# Mutations at the interface of a minibinder and an HxlR-type protein

The target was an HTH hxlR-type domain-containing protein: MADHGEAICRQVDDGMTRVFELFGKRWTGLIVATLMPGPVHFADLRRAIPGISERMLSDRLMELASTGLLIREVDAGPPLRVSYRLTEAGLALESALKELGRWAETYLADGGQCPDRFRK

The starting design was a 90-residue minibinder: SAQAAAYRAFQYYAAELARVLYGDGDNGDNDDDAGDPELMRLRSQMMDTMIEILRVFDTGRDPPETYARLARLNRRFARLLARYKRRKNQ

Backbone model:
Amino acid sequence: MADHGEAICRQVDDGMTRVFELFGKRWTGLIVATLMPGPVHFADLRRAIPGISERMLSDRLMELASTGLLIREVDAGPPLRVSYRLTEAGLALESALKELGRWAETYLADGGQCPDRFRK
Amino acid sequence: SAQAAAYRAFQYYAAELARVLYGDGDNGDNDDDAGDPELMRLRSQMMDTMIEILRVFDTGRDPPETYARLARLNRRFARLLARYKRRKNQ
């Protein structure tokens, strides 16, 4: 029958595979979301993500830094502070996630009844 | 300066810890460590030390005293990393 390697044998490119390996892990999406408005100090980042431990947060930040999605900065002035900031690549991820959210609202919202009886 | 030295050491050791945790590809290197309690203990101690360094940065109360403490913590991390690498390669 239709035994097409082309039609059925799909390969996810290396970039997409790496992105989902990251986003399949707990906390990664929340960390990225918290960093979208701008740099955040480590302690403030932990407080902004309920339930994350210091150990898990540091671990995820190291992973995200190793992939180039964020960078670790040390403020030069006194006091010396460590903050985390999304790179251009990390910021672009928000746009991609927002597009996926819009797509999901269009195609995956089974309760797609008008959320309000007034449909604007 | 002591500030620049603390910054470079922190960045270097944070990158090294990331390699310990994530940097040996996808061949199951983290799984190999899981079979060796001493490697796992050393990984945990390195992470604890890094968290302590991050806490010192967050307090920032006395810059000269802060840099001396960071230097000590960076040396501790360096010793743990050296022990990890020695154990990993043996």
């Amino acid at each position: 029958m239709a035994d097409h390697g082309e039609a059925i044998c799909r390969q996810v490119d290396d970039g997409m595979t790496r992105v989902f390996e990251l986003f399949g892990k707990r906390w990664t999406g929340l960390i990225v979301a918290t960093l979208m408005p701008g740099p955040v100090h480590f302690a403030d980042l932990r407080r902004a993500i309920p339930g994350i431990s210091e150990r898990m947060l540091s671990d995820r930040l190291m992973e995200l830094a190793s992939t180039g999605l964020l960078i670790r900065e040390v403020d030069a002035g006194p006091p010396l502070r460590v903050s985390y900031r999304l790179t251009e690549a990390g910021l672009a991820l928000e746009s991609a996630l927002k597009e996926l959210g819009r797509w999901a609202e269009t195609y995956l919202a089974d309760g797609g009844q008008c959320p309000d009886r007034f449909r604007k | 300066s002591a500030q620049a030295a603390a910054y470079r050491a922190f960045q270097y050791y944070a990158a090294e810890l990331a390699r310990v945790l994530y940097g040996d590809g996808d061949n199951g290197d983290n799984d190999d460590d899981a079979g060796d309690p001493e490697l796992m203990r050393l990984r945990s101690q390195m992470m604890d030390t890094m968290i302590e360094i991050l806490r010192v940065f967050d307090t920032g109360r006395d810059p000269p005293e802060t840099y001396a403490r960071l230097a000590r913590l960076n040396r501790r991390f360096a010793r743990l990393l050296a022990r990890y690498k020695r154990r990993k390669n043996q």

The site had a helical side, with target Met62 lying among the charged Glu54, Arg55, Asp59 and Glu63, and a side of strands and loop, carrying Arg72 and the nonpolar Val74, Leu80 and Val82. The binder covered it mainly with helices 1 and 3. All structures and binding changes here came from a computational model that scored predicted interfaces, and none was measured.

## Candidate 1

Aspartate in place of Ala15, in binder helix 1, was predicted to boost binding. The alanine had only grazed target Arg72, whereas the carboxylate formed a salt bridge with it. That pairing probably outweighed the loss of packing between binder Met47 and target Met62. The mutation was carried forward.

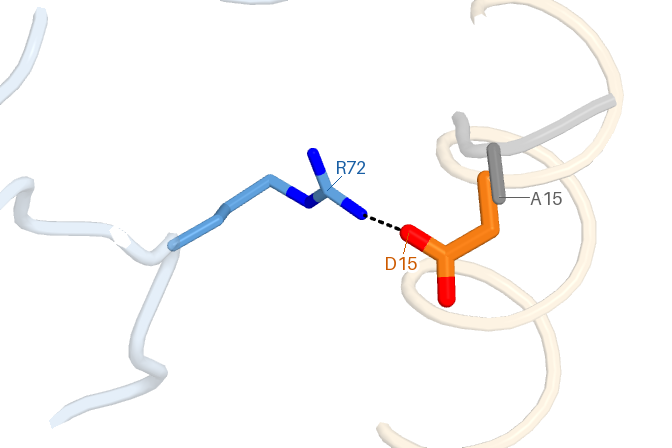
Aspartate in place of Ala15 beside target Arg72, with the old side chain gray, the new one orange and the target blue. These views use one predicted model apiece and draw its polar contacts as dashes; the text goes by what most predictions agree on, which may be fewer bonds.

## Candidate 2

With phenylalanine in place of Asp62, in a binder loop, predicted affinity decreased. The aspartate had rested against target Pro79 and hydrogen-bonded to the backbone of Leu80. The ring could not make that bond and hardly reached Leu80. Contacts elsewhere were both gained and lost, but the missing bond was a plausible cause. Asp62 stayed.

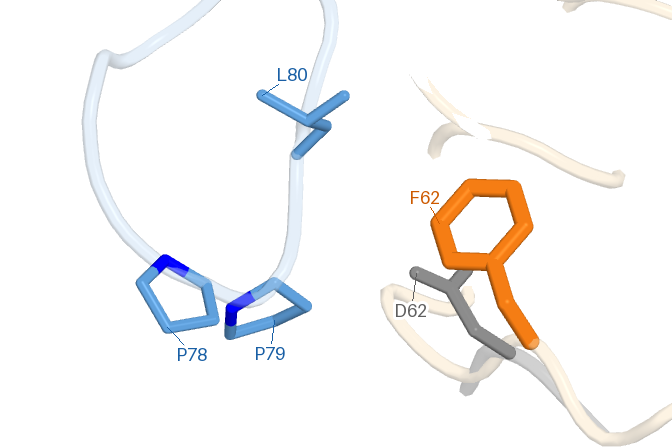
Phenylalanine in place of Asp62, with target Pro78, Pro79 and Leu80.

## Candidate 3

Methionine in place of Ser44, in binder helix 3, left predicted binding about the same. A hydrogen bond to target Arg55 gave way to a glancing contact, while binder Met47 regained its packing on target Met62, perhaps in compensation. The mutation was not kept.

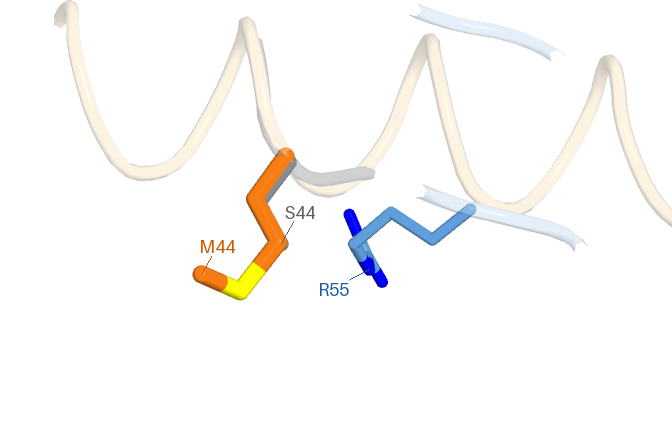
Methionine in place of Ser44, with target Arg55.

## Candidate 4

The modelled interface improved with glutamine in place of Ala18, in binder helix 1. Alanine had scarcely reached target Met62, but the longer side chain lay against Met62, Ala65 and Ser66, apparently filling unused space along the target helix. Binder Met47 also picked up target Ser58, while binder Met50 lost target Met62. Gln18 joined Asp15 in the best design so far.

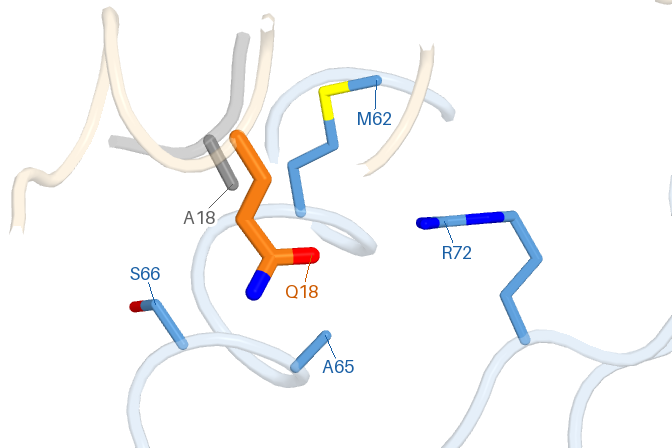
Glutamine in place of Ala18, with target Met62, Ala65, Ser66 and Arg72.

## Candidate 5

Phenylalanine in place of the binder's new Gln18 made predicted binding far weaker. The ring kept target Ser66 but lost Met62 and Ala65, and binder Gln11 and Asp62 lost their hydrogen bonds to the target backbone. A rigid ring may have shifted the binder where a slender, flexible amide had fitted. Gln18 was retained.

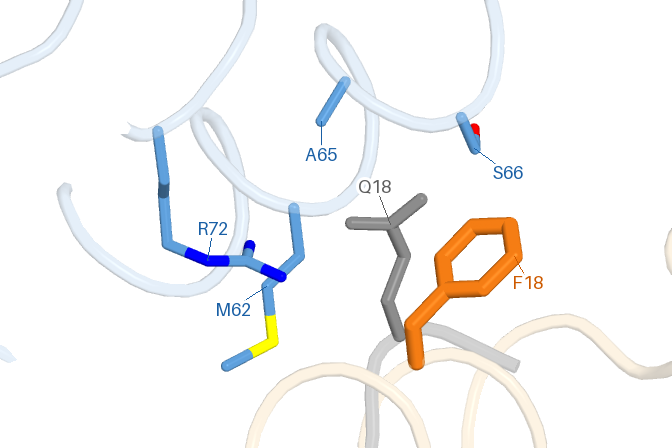
Phenylalanine in place of Gln18, with target Met62, Ala65, Ser66 and Arg72.

## Candidate 6

Tyrosine in place of Asp48, in binder helix 3, scored about level with the best design so far. The salt bridge to target Arg55 became a hydrogen bond plus packing against the same arginine, seemingly an even trade. Asp48 remained.

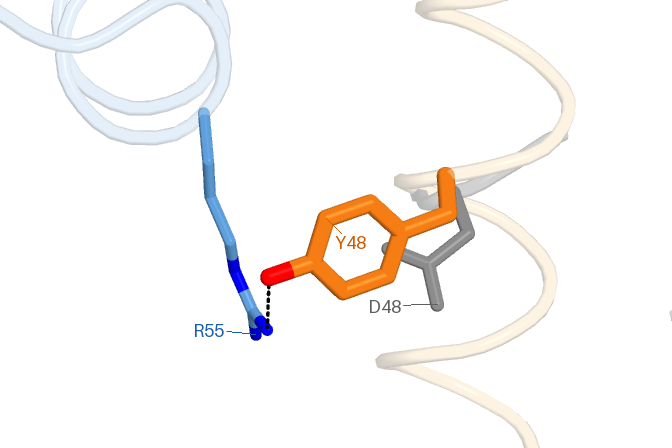
Tyrosine in place of Asp48, with target Arg55.

## Candidate 7

Serine in place of Gln3 and glutamate in place of Tyr7, both early in binder helix 1, together increased predicted affinity. Each position kept its target partner, Leu80 for Ser3 and Val74 for Glu7, and binder Phe57 gained packing against target Arg81. These similar contacts did not clearly explain the gain, and neither mutation could be credited alone. Both were carried forward.

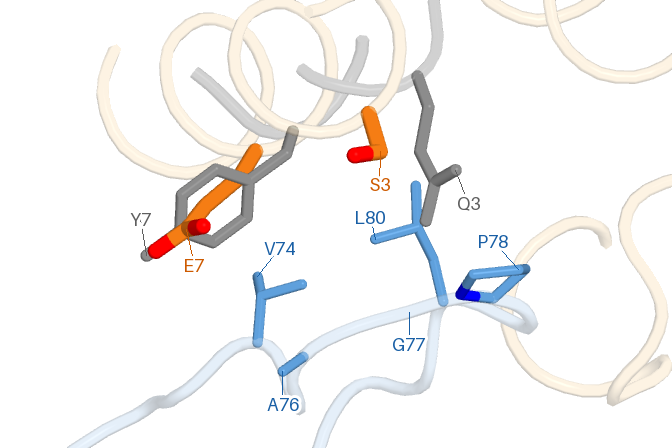
Serine in place of Gln3 and glutamate in place of Tyr7, with target residues including Val74, Pro78 and Leu80.

## Candidate 8

Isoleucine in place of Val20 in binder helix 1, with leucine in place of Tyr67 in helix 4, made no real difference to the score. Position 20 had no lasting contact with the target in either form, and position 67 gave up only a faint touch on target Leu80. Binder Ser3 also slipped off that leucine. Neither mutation was kept.

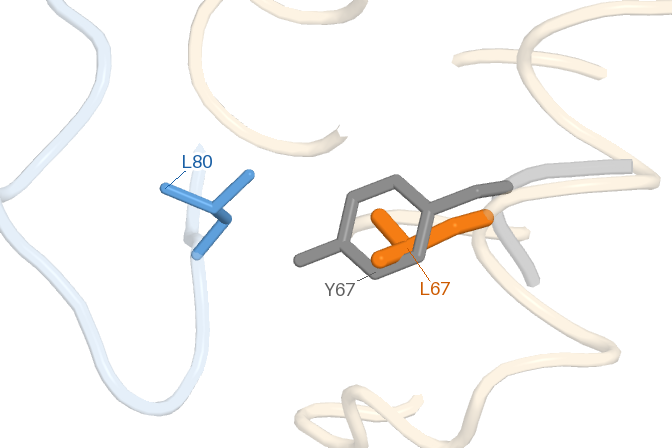
Leucine in place of Tyr67, with target Leu80.

## Candidate 9

Predicted affinity held steady with glutamate in place of Arg61, in a binder loop. Both side chains merely brushed target Pro79, so the reversed charge presumably had little to act on. Arg61 stayed.

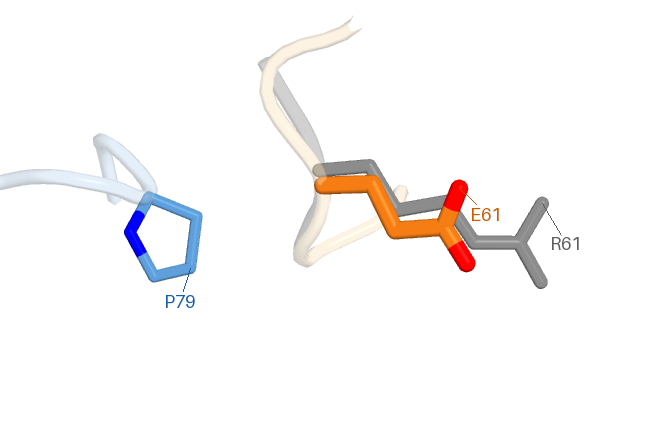
Glutamate in place of Arg61, with target Pro79.

## Candidate 10

Lysine in place of Leu17, in binder helix 1, was predicted to diminish binding sharply. Leucine had made a nonpolar contact with target Met62. With lysine the binder could not be placed reliably, so there were no new contacts to interpret, although the cost of burying a charge against methionine was a reasonable suspect. Leu17 was retained.

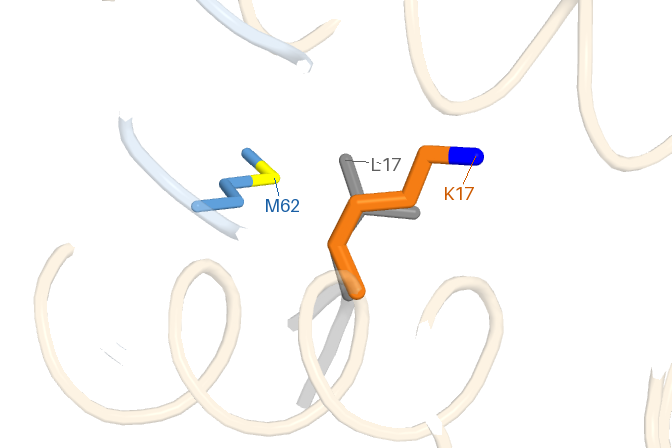
Lysine in place of Leu17, with target Met62.

## Candidate 11

The candidate with aspartate in place of Ala14, in binder helix 1, was inferior by the score. Like alanine, aspartate lay against target Arg72, and it added a salt bridge. However, binder Gln11 lost a hydrogen bond to that arginine and its packing on target Val74. With binder Asp15 already available to pair with Arg72, another acid may have disturbed more than it added. Ala14 stayed.

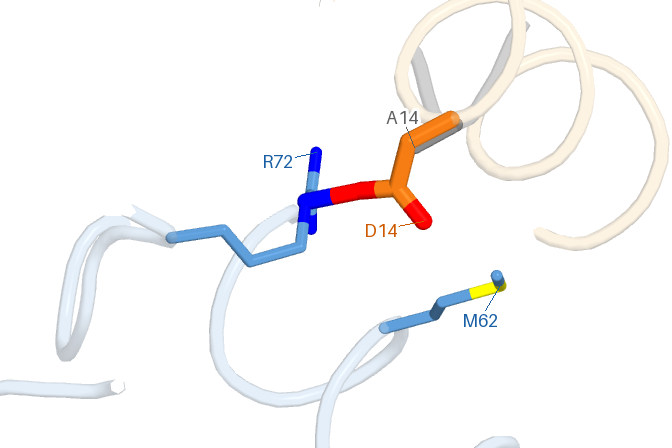
Aspartate in place of Ala14, with target Met62 and Arg72.

## Candidate 12

Tryptophan in place of Tyr22, in binder helix 1, left predicted binding essentially unchanged. Tyrosine had hydrogen-bonded to target Asp59 and lain across Asp59, Met62 and Glu63. The indole preserved all of this, reached target Lys25 and bonded to the Asp59 backbone as well. Either ring with a hydrogen-bond donor seemed sufficient, and Tyr22 remained.

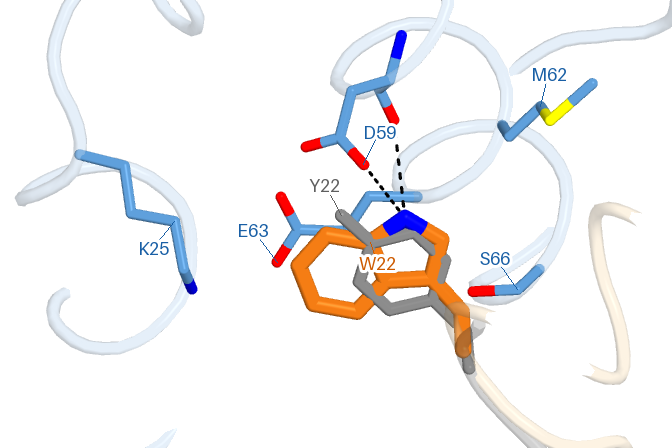
Tryptophan in place of Tyr22, with target Lys25, Asp59, Met62, Glu63 and Ser66.

## Candidate 13

With aspartate in place of Ser44, in binder helix 3, the modelled interface was about as good as before. Serine's hydrogen bond to target Arg55 was replaced by a salt bridge and a bond from the binder backbone. Binder Asp48 already paired with that arginine, which may explain why further charge added little. The mutation was not adopted.

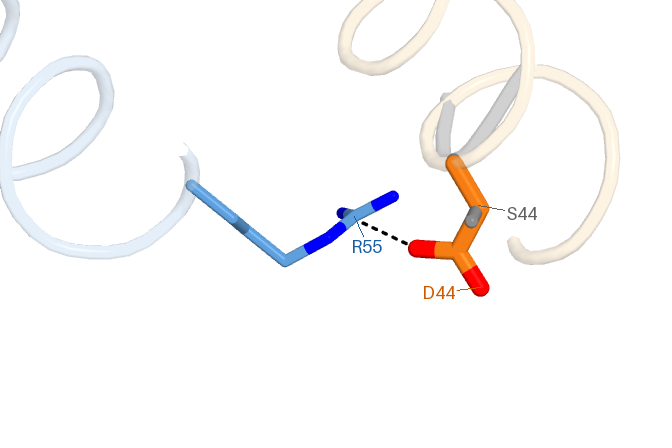
Aspartate in place of Ser44, with target Arg55.

## Candidate 14

Tryptophan in place of Gln11 and glutamate in place of Ala14, both in binder helix 1, made the modelled interface deteriorate badly. Tryptophan spread over target Arg72, Glu73 and Val74 but lacked glutamine's hydrogen bonds to the Arg72 backbone and side chain. Glutamate kept alanine's contact with Arg72, added a salt bridge and reached target Met62, while binder Phe10 and Gln18 lost their packing on Arg72 and Met62, respectively. Lost bonds and crowding could both have contributed, and the mutations' effects could not be separated. Both were dropped.

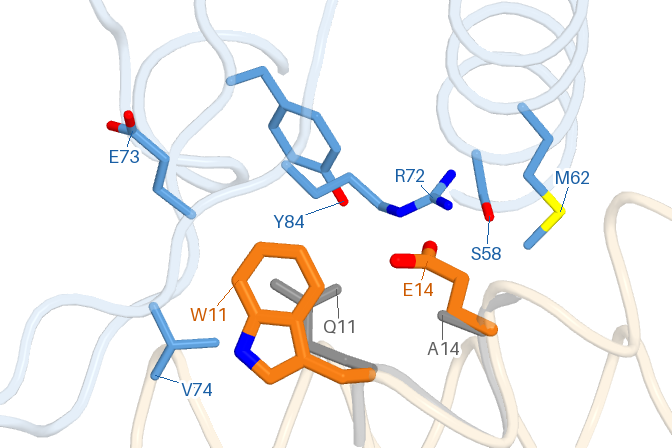
Tryptophan in place of Gln11 and glutamate in place of Ala14, with target residues including Met62, Arg72, Glu73 and Val74.

## Candidate 15

Lysine in place of Leu17, now with threonine in place of Ile51 in binder helix 3, gave far weaker predicted binding. Leucine had contacted target Met62, and isoleucine had lain against target Glu54 and Arg55. No trustworthy arrangement of the new complex emerged. Lysine alone had done the same, so this said little about threonine. Neither mutation was kept.

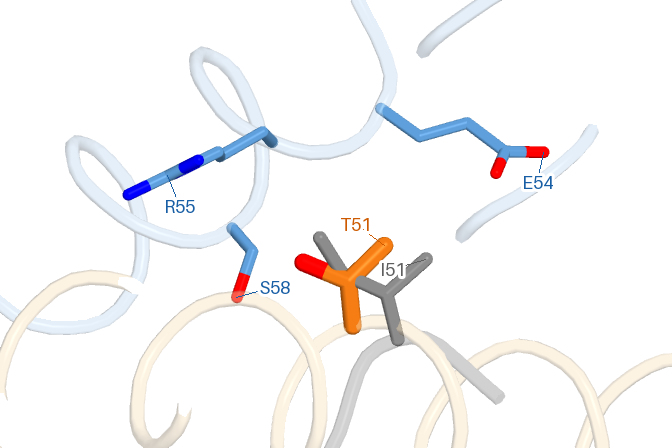
Threonine in place of Ile51, with target Glu54, Arg55 and Ser58.

## Candidate 16

Alanine in place of Leu17, in binder helix 1, decreased predicted affinity. The methyl group hardly reached target Met62, and although binder Met47 regained contact there, binder Gln11 lost its hydrogen bonds to target Arg72. The setback was smaller than with lysine, suggesting that losing nonpolar bulk was costly and introducing a charge costlier still. Leu17 stayed.

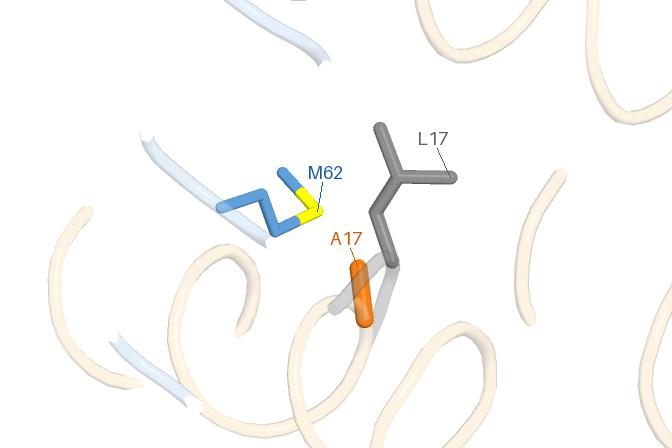
Alanine in place of Leu17, with target Met62.

## The final design and what the target wants

The best design overall was candidate 7: SASAAAERAFQYYADELQRVLYGDGDNGDNDDDAGDPELMRLRSQMMDTMIEILRVFDTGRDPPETYARLARLNRRFARLLARYKRRKNQ

It carried Ser3, Glu7, Asp15 and Gln18, was far superior to the start by the score, and had a confidently predicted interface.

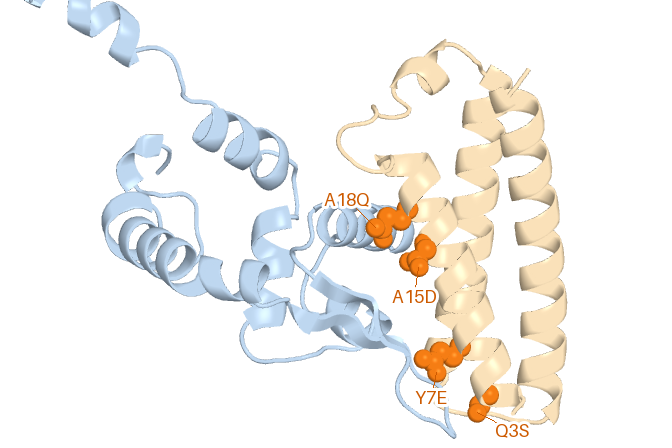
The final complex, with the target pale blue, the binder pale orange and the side chains that differ from the start as orange spheres.

The predictions favored a binder whose helix 1 fitted closely around target Met62 and Arg72. Near Met62, that meant a substantial nonpolar side chain at binder position 17, a flexible glutamine at 18, and at 22 an aromatic able to hydrogen-bond to target Asp59. Around Arg72, it meant a small residue at 14 and an acid at 15, with Phe10 packing and Gln11 keeping its hydrogen bonds. Ser3 and Glu7 were favored as a pair, and loop position 62 did better with a side chain that could bond to the backbone of target Leu80.

In binder helix 3, Met47, Ile51, Leu54 and Phe57 supplied packing, though none was varied alone. Positions 44 and 48, facing target Arg55, tolerated the replacements tried. The predictions argued against lysine or alanine at binder position 17, phenylalanine at 18 or 62, aspartate at 14, and enlarging 11 and 14 together. Extra acids beside an arginine that already had a salt bridge brought no predicted gain.